# Substitutions in a minibinder against a Legionella phage envelope protein

The starting design is a 69-residue minibinder with three helices. Its target is a phage envelope protein from Legionella, possibly just one domain of it.

Target sequence: MKPSTEAIAFIKQSLDGCFNNTIIFPEHVKKLAEMGVIRYEVDLKANHIDYYFNDKTTHREEIALTQTAVNNNFDKESVQKTISAIQQQMIDYPTFLERIVAAGTQKYVVDIIAQQVIYQGMEEQLIEDFPKTEQKQSIPCE

Starting binder: NLFYGLAADLSGEKRAEAERIHRALTQEQFARQRAASAGLPLGEKEKIAERLFADYSRRLRARIEEVRQ

Predicted complex (target, then binder):
Amino acid sequence: MKPSTEAIAFIKQSLDGCFNNTIIFPEHVKKLAEMGVIRYEVDLKANHIDYYFNDKTTHREEIALTQTAVNNNFDKESVQKTISAIQQQMIDYPTFLERIVAAGTQKYVVDIIAQQVIYQGMEEQLIEDFPKTEQKQSIPCE
Amino acid sequence: NLFYGLAADLSGEKRAEAERIHRALTQEQFARQRAASAGLPLGEKEKIAERLFADYSRRLRARIEEVRQ
Repeated sequence: MKPSTEAIAFIKQSLDGCFNNTIIFPEHVKKLAEMGVIRYEVDLKANHIDYYFNDKTTHREEIALTQTAVNNNFDKESVQKTISAIQQQMIDYPTFLERIVAAGTQKYVVDIIAQQVIYQGMEEQLIEDFPKTEQKQSIPCE
Repeated sequence: NLFYGLAADLSGEKRAEAERIHRALTQEQFARQRAASAGLPLGEKEKIAERLFADYSRRLRARIEEVRQ
């Protein structure tokens, strides 16, 4: 069983827009949820994103990241500053990724069901809730 | 986001022009940011990003207002 062709096409278009700043989808997560996505995981060590669907299927997209050294020290404050910067559109998505990797983030999870984003270092994590009904963008690449 | 609020009342050709302006200014902002901050310490990169974002915001507001007229 495989995710729909429509869902995969939207995912590819959305990622391309995020990485080259051509598309900003203010309801990106809502559209993913309507297509059945319950969470996705951005693996910054393995350089891919896994999308999990409510029918238990998965879809993987590869992402290209600039080479960086692994940082096993998770700096929550630096990650929080970086989240604030992308929420204000002060930095773009590639810069956001570079900075959270430098701050010790190894993976982040957008949990659509729980409505939170979880930034994970080696032994620590930072949890950020979705904005309640806001135009403020708390989710990267949205 | 700033553009969405600025362009909320535009439609048709005016909306299309505003979207072209937004895309161009967004890409310019981040290209300038990367060029100006290359090799600098994080604190200096943050200051540059703030300055260039302020300039981007001012220019976007002015350009969208021109389109609205």

Binder helices 2 and 3 meet the target's Q89–D92 loop. From helix 2, F30 packs against target N21, I91 and D92, Q33 hydrogen-bonds to the target's M90 backbone, and R34 forms a salt bridge with target D92. From helix 3, F53 lies against target Q88, Q89 and M90, E50 against target M90, and L42 against target R99. The binder's N1 touches target Q89.

All structures and binding effects here are model predictions, and experiments might show otherwise. Substitutions always refer to the binder, and each mutant is made from and compared with the incumbent, the best design so far.

## 1. G5F + S57R

Neither G5 in helix 1 nor S57 in helix 3 touches the target steadily. Enlarging both is predicted to impair binding. The mutant has no reliable pose, and the original contacts do not explain why.

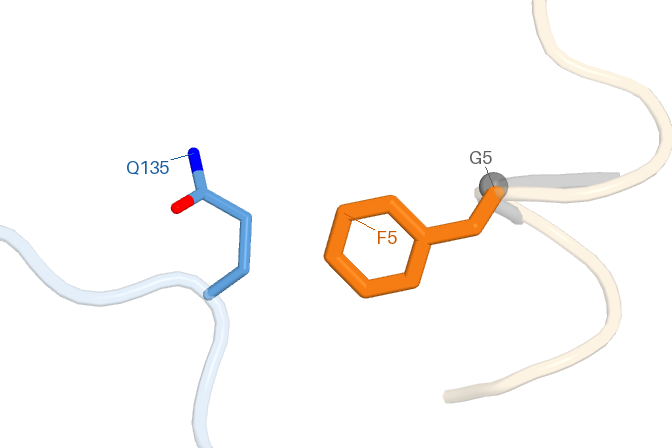
G5F near target Q135, overlaid on the incumbent's pose, with the old side chain gray, the new one orange and target residues blue. Throughout, dashed lines are the polar contacts of just the one model drawn; some don't hold up in repeat predictions, and the text doesn't count them.

## 2. L42E + K45R

L42 packs against target R99, while K45 grazes target E98 and R99. Predicted binding is impaired, with no dependable placement. The new side chains suit those charges on paper, but losing leucine's packing may cost more.

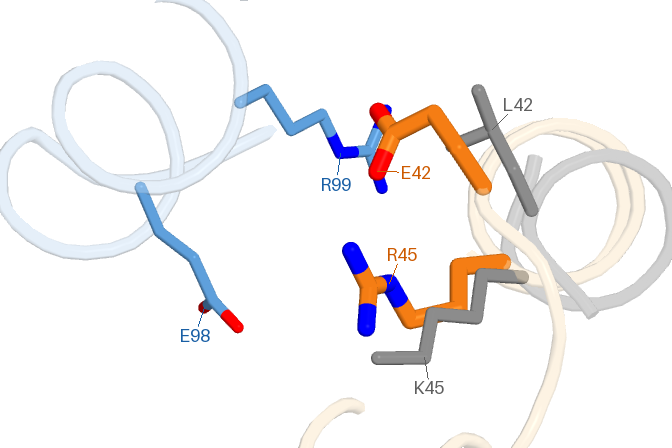
L42E + K45R on the incumbent's pose, beside target E98 and R99.

## 3. H22Y + L42E + S57R

H22, in helix 2, and S57 lack steady contacts here, while L42 rests on target R99. This combination is also predicted to impair binding, and its pose is uncertain. Because it shares a substitution with each earlier mutant, the cause cannot be singled out.

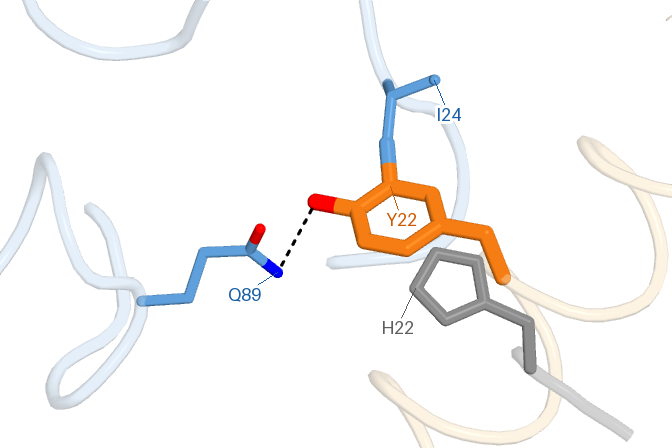
H22Y with target I24 and Q89.

## 4. F53Y + S57R

F53 covers target Q88, Q89 and M90, whereas S57 has no regular partner. The pair is predicted to impair binding. No trustworthy pose emerges to show what the added tyrosine hydroxyl does.

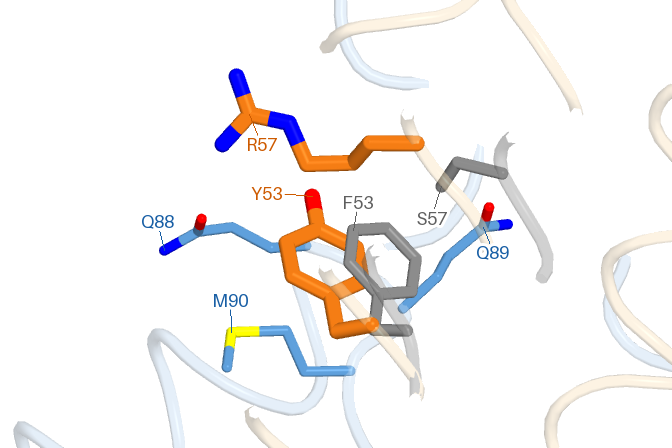
F53Y + S57R with target Q88, Q89 and M90.

## 5. L2S + F30H

L2, in helix 1, makes no lasting contact, but F30 packs against target N21, I91 and D92. The prediction is impaired binding, without a settled pose. Both substitutions remove hydrophobic surface, which this interface may be unable to spare.

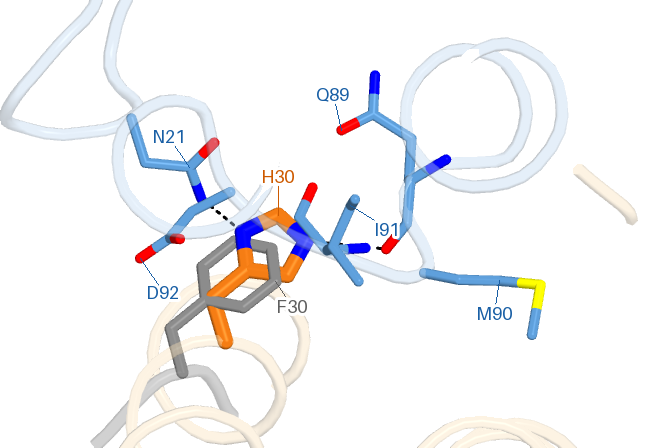
F30H among target N21 and Q89–D92.

## 6. K45R + F53Y

K45 only brushes target E98 and R99, and F53 lies on target Q88–M90. Together, these substitutions are predicted to improve binding, and the mutant becomes the incumbent.

R45 forms a salt bridge with target E98. Y53 keeps the ring's packing and adds a hydrogen bond to the target's Q88 backbone. Binder F30 also gains contact with target Q89, and binder E46 with target R99. Both substitutions plausibly help by adding a polar bond while preserving side-chain character. Each fared worse in mutants 2 and 4, so its companion matters.

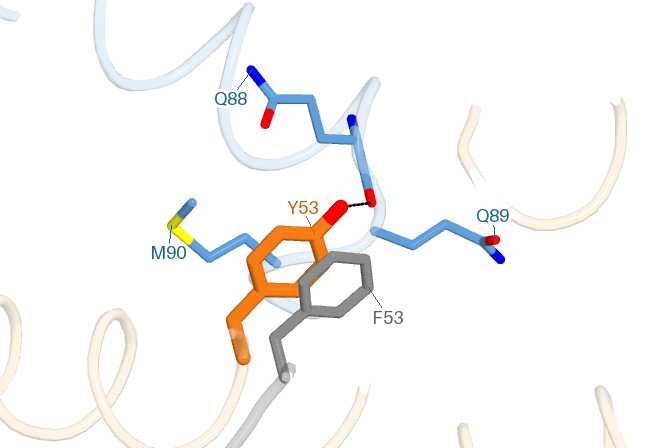
F53Y against target Q88, Q89 and M90.

## 7. L6F + H22Y

L6, in helix 1, has no steady contact, while H22 hydrogen-bonds to target Q89 in this incumbent. The mutant is predicted to impair binding. F6 finds no partner and Y22 merely grazes target Q89. The lost bond may outweigh new packing between binder T26 and target I24.

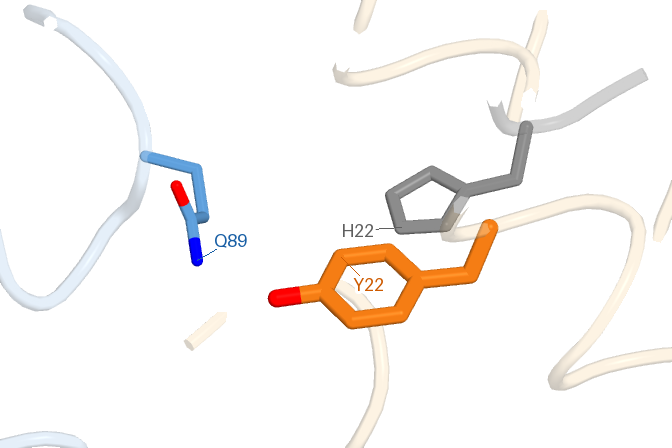
H22Y beside target Q89.

## 8. L6F + A49E + S57R

L6 and S57 have no stable contacts, and A49, in helix 3, scarcely reaches target M90, I91 and R99. Predicted binding improves, so all three substitutions carry forward.

The longer E49 packs against target I91 and forms a salt bridge with target R99. This seems to offset binder R45 lying near the like-charged R99 and binder E46 losing its packing there. F6 and R57 gain no steady contact, making A49E the likeliest contributor, though it is not tested alone.

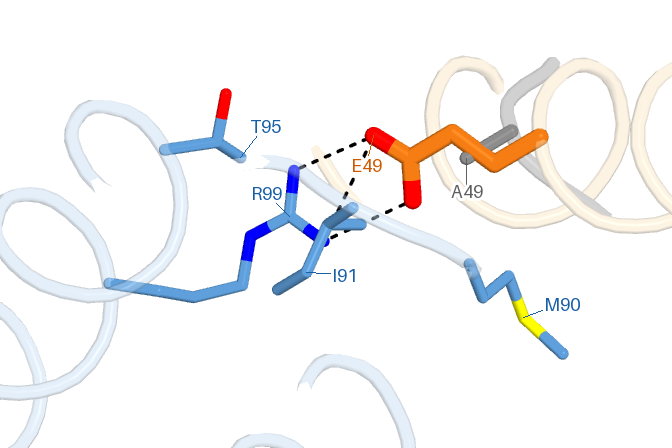
A49E with target M90, I91, T95 and R99.

## 9. Y4K + F30H

Y4, in helix 1, skims target E134, while F30 contacts target N21, Q89, I91 and D92. Predicted binding is essentially unchanged, and the incumbent stays.

K4 still only skims target E134. H30 retains most of the packing and hydrogen-bonds to target Q89 and the I91 backbone. Binder Q33 switches backbone partners from target M90 to D92, while binder H22 and Y53 lose their hydrogen bonds. Gains and losses appear to cancel, and this interface tolerates a histidine that accompanied a setback in mutant 5.

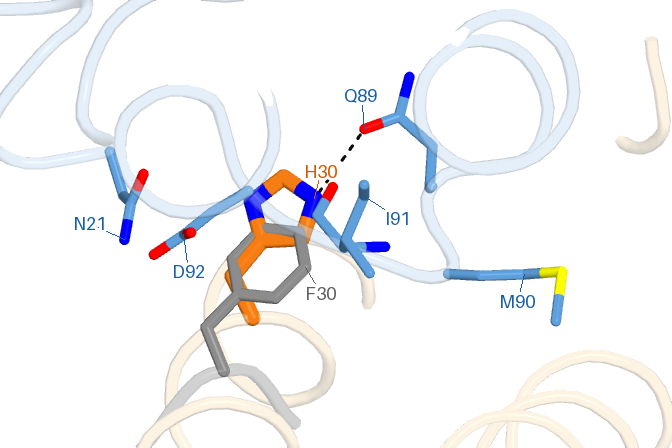
F30H with target N21 and Q89–D92.

## 10. L42F + Y53G

L42 packs against target R99, and Y53 both covers target Q88–M90 and bonds to the Q88 backbone. This mutant is predicted to impair binding severely and has no credible pose. Glycine removes the whole ring and may destabilize the helix, although the bulkier F42 could also contribute.

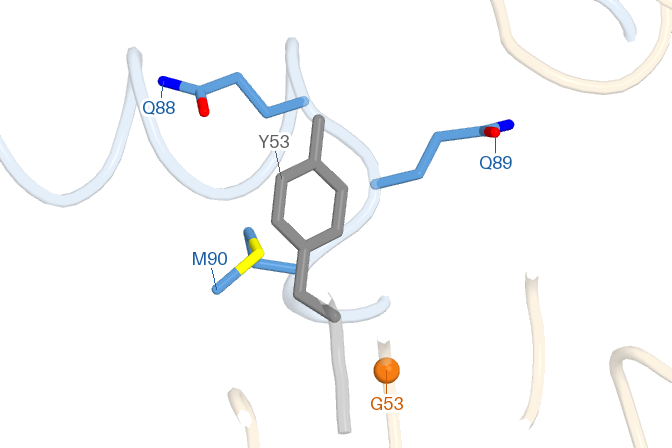
Y53G at target Q88, Q89 and M90.

## 11. Q27R + F30V

Q27, in helix 2, packs against target N21 and bonds to its backbone. F30 bridges that target residue and the Q89–D92 loop. A large impairment of binding is predicted, with no reliable placement. Valine probably cannot span both loops as a ring does, and arginine may fit poorly in glutamine's place.

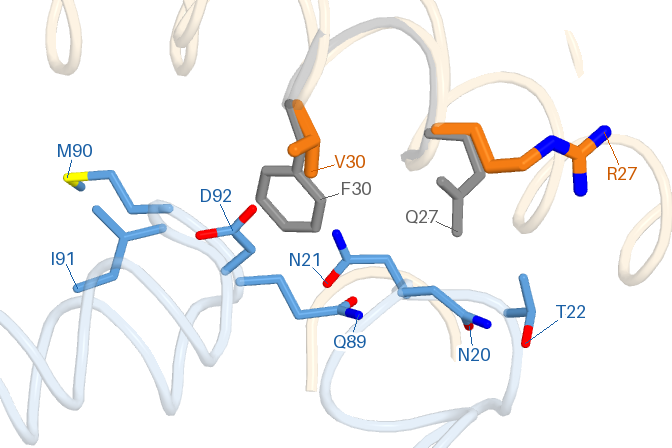
Q27R + F30V on the incumbent's pose, with target N20–T22 and Q89–D92.

## 12. R34N + R45Y

R34 and R45 form salt bridges with target D92 and E98, respectively. Replacing both is predicted to impair binding sharply, and the pose becomes uncertain. Two acidic target residues lose their positive partners, a likely cause, though the separate costs are unknown.

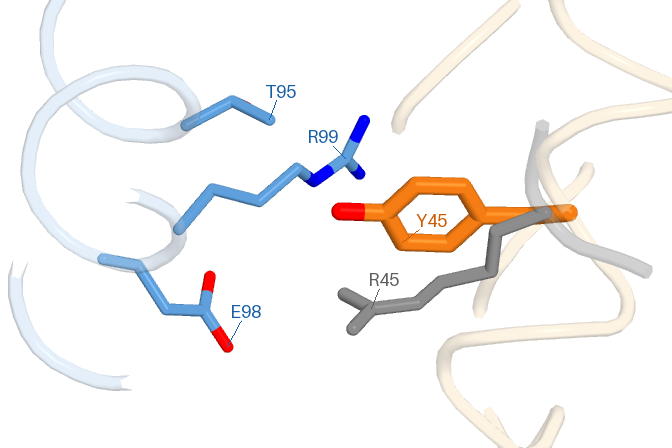
R45Y on the incumbent's pose, near target T95, E98 and R99.

## 13. Q29L + Y53T

Q29, in helix 2, hydrogen-bonds to the target's Q89 backbone, and Y53 to its Q88 backbone while covering Q88–M90. Predicted binding is impaired. L29 cannot make that side-chain bond and hardly reaches target Q89, while T53 packs only against target M90. Threonine has a hydroxyl but apparently lacks tyrosine's reach.

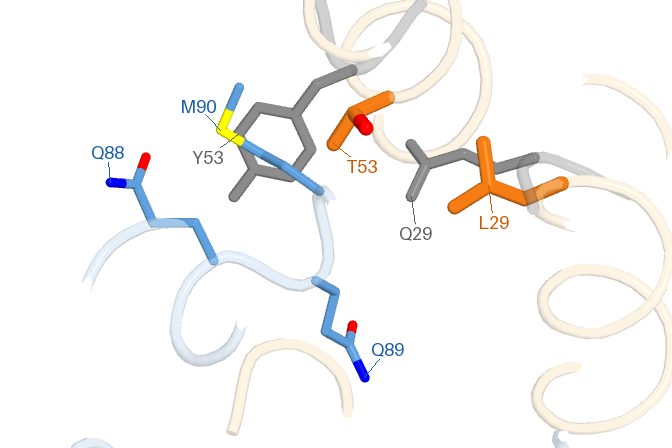
Q29L + Y53T with target Q88, Q89 and M90.

## 14. R45K + E46V + E49V

These helix 3 residues form salt bridges with target E98, K81 and R99, respectively, and E49 also packs against target I91. The mutant is predicted to impair binding greatly.

K45 keeps its bridge, but both valines make only glancing contact. Binder L42 comes away from target R99, and binder Y53 loses packing against target Q88 and Q89. The glutamates probably hold this helix against the target.

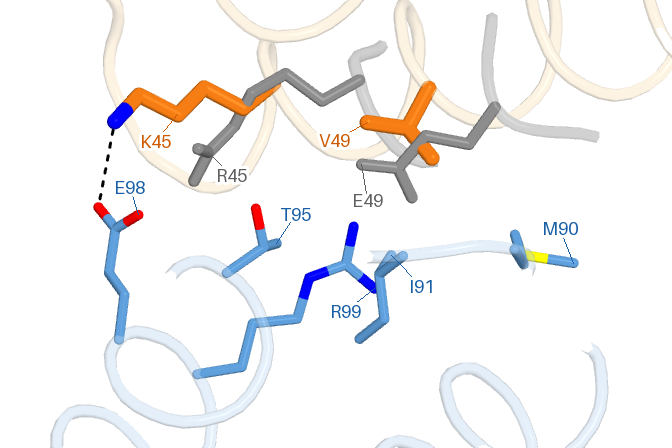
R45K + E49V with target M90, I91, T95, E98 and R99.

## 15. H22T + A31R

In helix 2, H22 bonds to target Q89 and A31 has no steady contact. The pair is predicted to improve binding and gives a new incumbent.

Neither new side chain contacts the target steadily. Binder F3 gains packing against target I24, while binder Q27 loses its contacts with target N21. These changes do not clearly explain the gain.

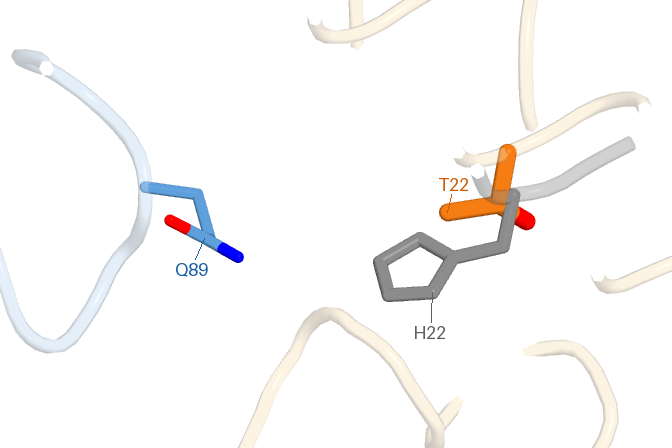
H22T near target Q89.

## 16. L2F + R23Q + Q27V

L2 has no regular partner, R23 in helix 2 grazes target T22, and Q27 now bonds to the target's N20 backbone. Predicted binding stays about the same, so the incumbent remains.

The pose shifts. F2 packs against target Q88, Q23 against target I24 and E27, and V27 against target N21. Added packing may simply balance the lost hydrogen bond.

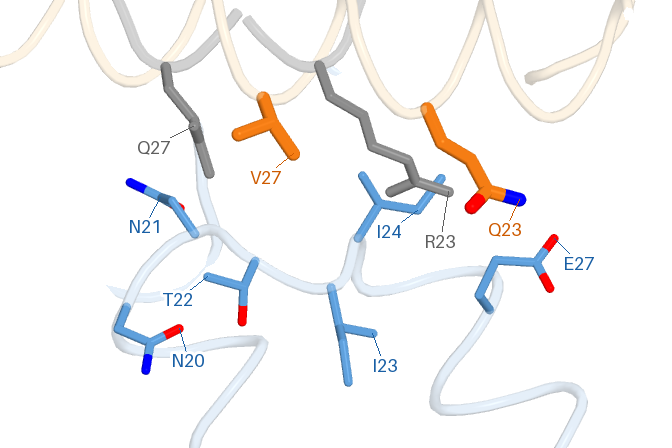
R23Q + Q27V with target N20–I24 and E27.

## 17. D9S + L42E

D9 sits in a binder loop without steady contacts, and L42 packs against target R99. These substitutions are predicted to impair binding.

S9 finds no partner, while E42 forms a salt bridge with target R99. Binder Y4 gains contact with target Q137, but binder F3 leaves target I24. All three mutants containing L42E fare worse, suggesting that leucine's packing is worth more here than a charge pair, though L42E is never isolated.

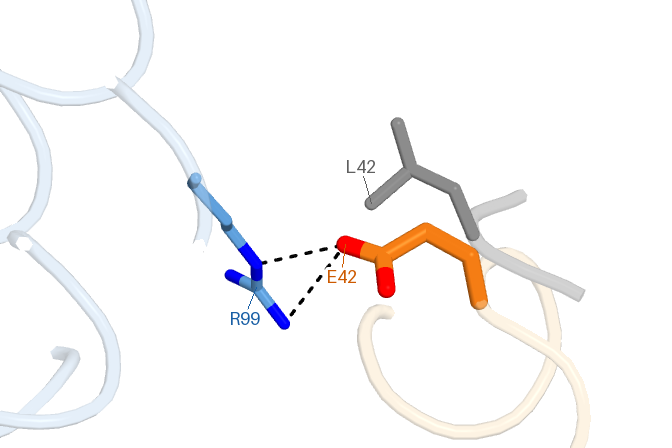
L42E beside target R99.

## 18. G5F + T22Y

Neither G5 nor T22 of the binder contacts the target steadily. Introducing two rings is predicted to improve binding, and both are kept.

Y22 packs against target I24 and hydrogen-bonds to target Q89, while F5 has no steady contact. Binder N1 gains a backbone-to-backbone bond with target Q135, and binder L2 packs against and bonds to target Q89. That target residue loses its contacts with binder Q29 and F30. Since G5F and Y22 each appeared in less favorable mutants, the gain probably depends on their pairing or on the intervening substitutions.

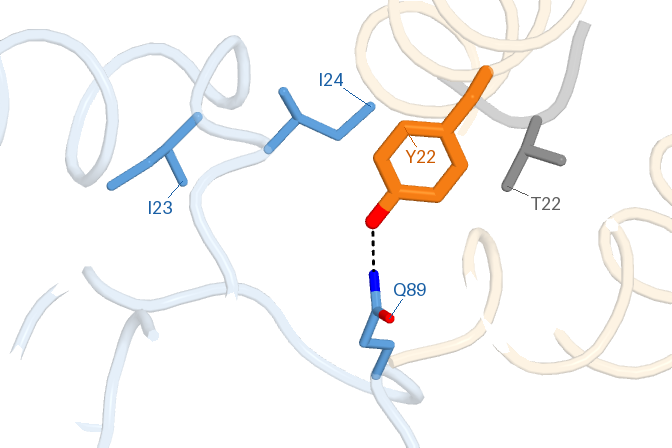
T22Y with target I23, I24 and Q89.

## The resulting design

Mutant 18 is the best overall, with a confidently modelled interface and greatly improved predicted binding over the start. It carries G5F + L6F + H22Y + A31R + K45R + A49E + F53Y + S57R.

Final binder: NLFYFFAADLSGEKRAEAERIYRALTQEQFRRQRAASAGLPLGEREKIEERLYADYRRRLRARIEEVRQ

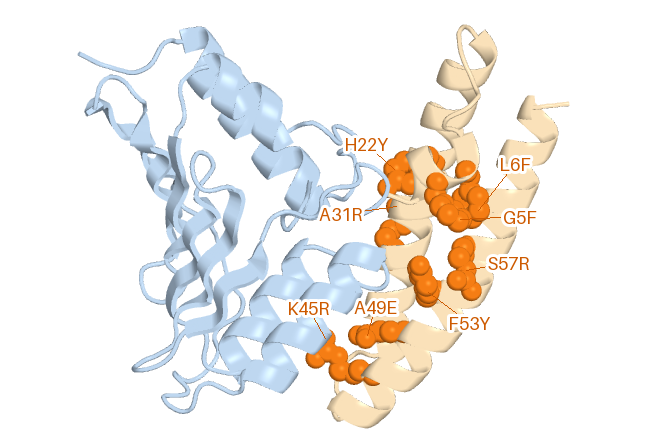
The final complex, with the target pale blue, the binder pale orange and side chains that differ from the start as orange spheres.

## What the predictions favor

At the target's Q88–D92 stretch, the predictions favor rings and hydrogen bonds to the backbone. Binder position 53 suits tyrosine, which packs and bonds at once. Position 30 suits phenylalanine, with histidine tolerated in one setting, and Q33 supplies a further backbone bond. Binder Y22 links target I24 and Q89, though its value depends on context.

Around this center, they favor complementary charges: binder R34 opposite target D92, R45 opposite E98, E46 opposite K81 and E49 opposite R99. Position 42 appears best left as leucine, packing against target R99.

The changes to avoid are small side chains at binder positions 30 and 53, glutamate at 42, and removal of the paired arginines or glutamates. Every mutant combines substitutions, so these preferences remain inferences, and the retained F5, F6, R31 and R57 have no steady target contact to explain their role.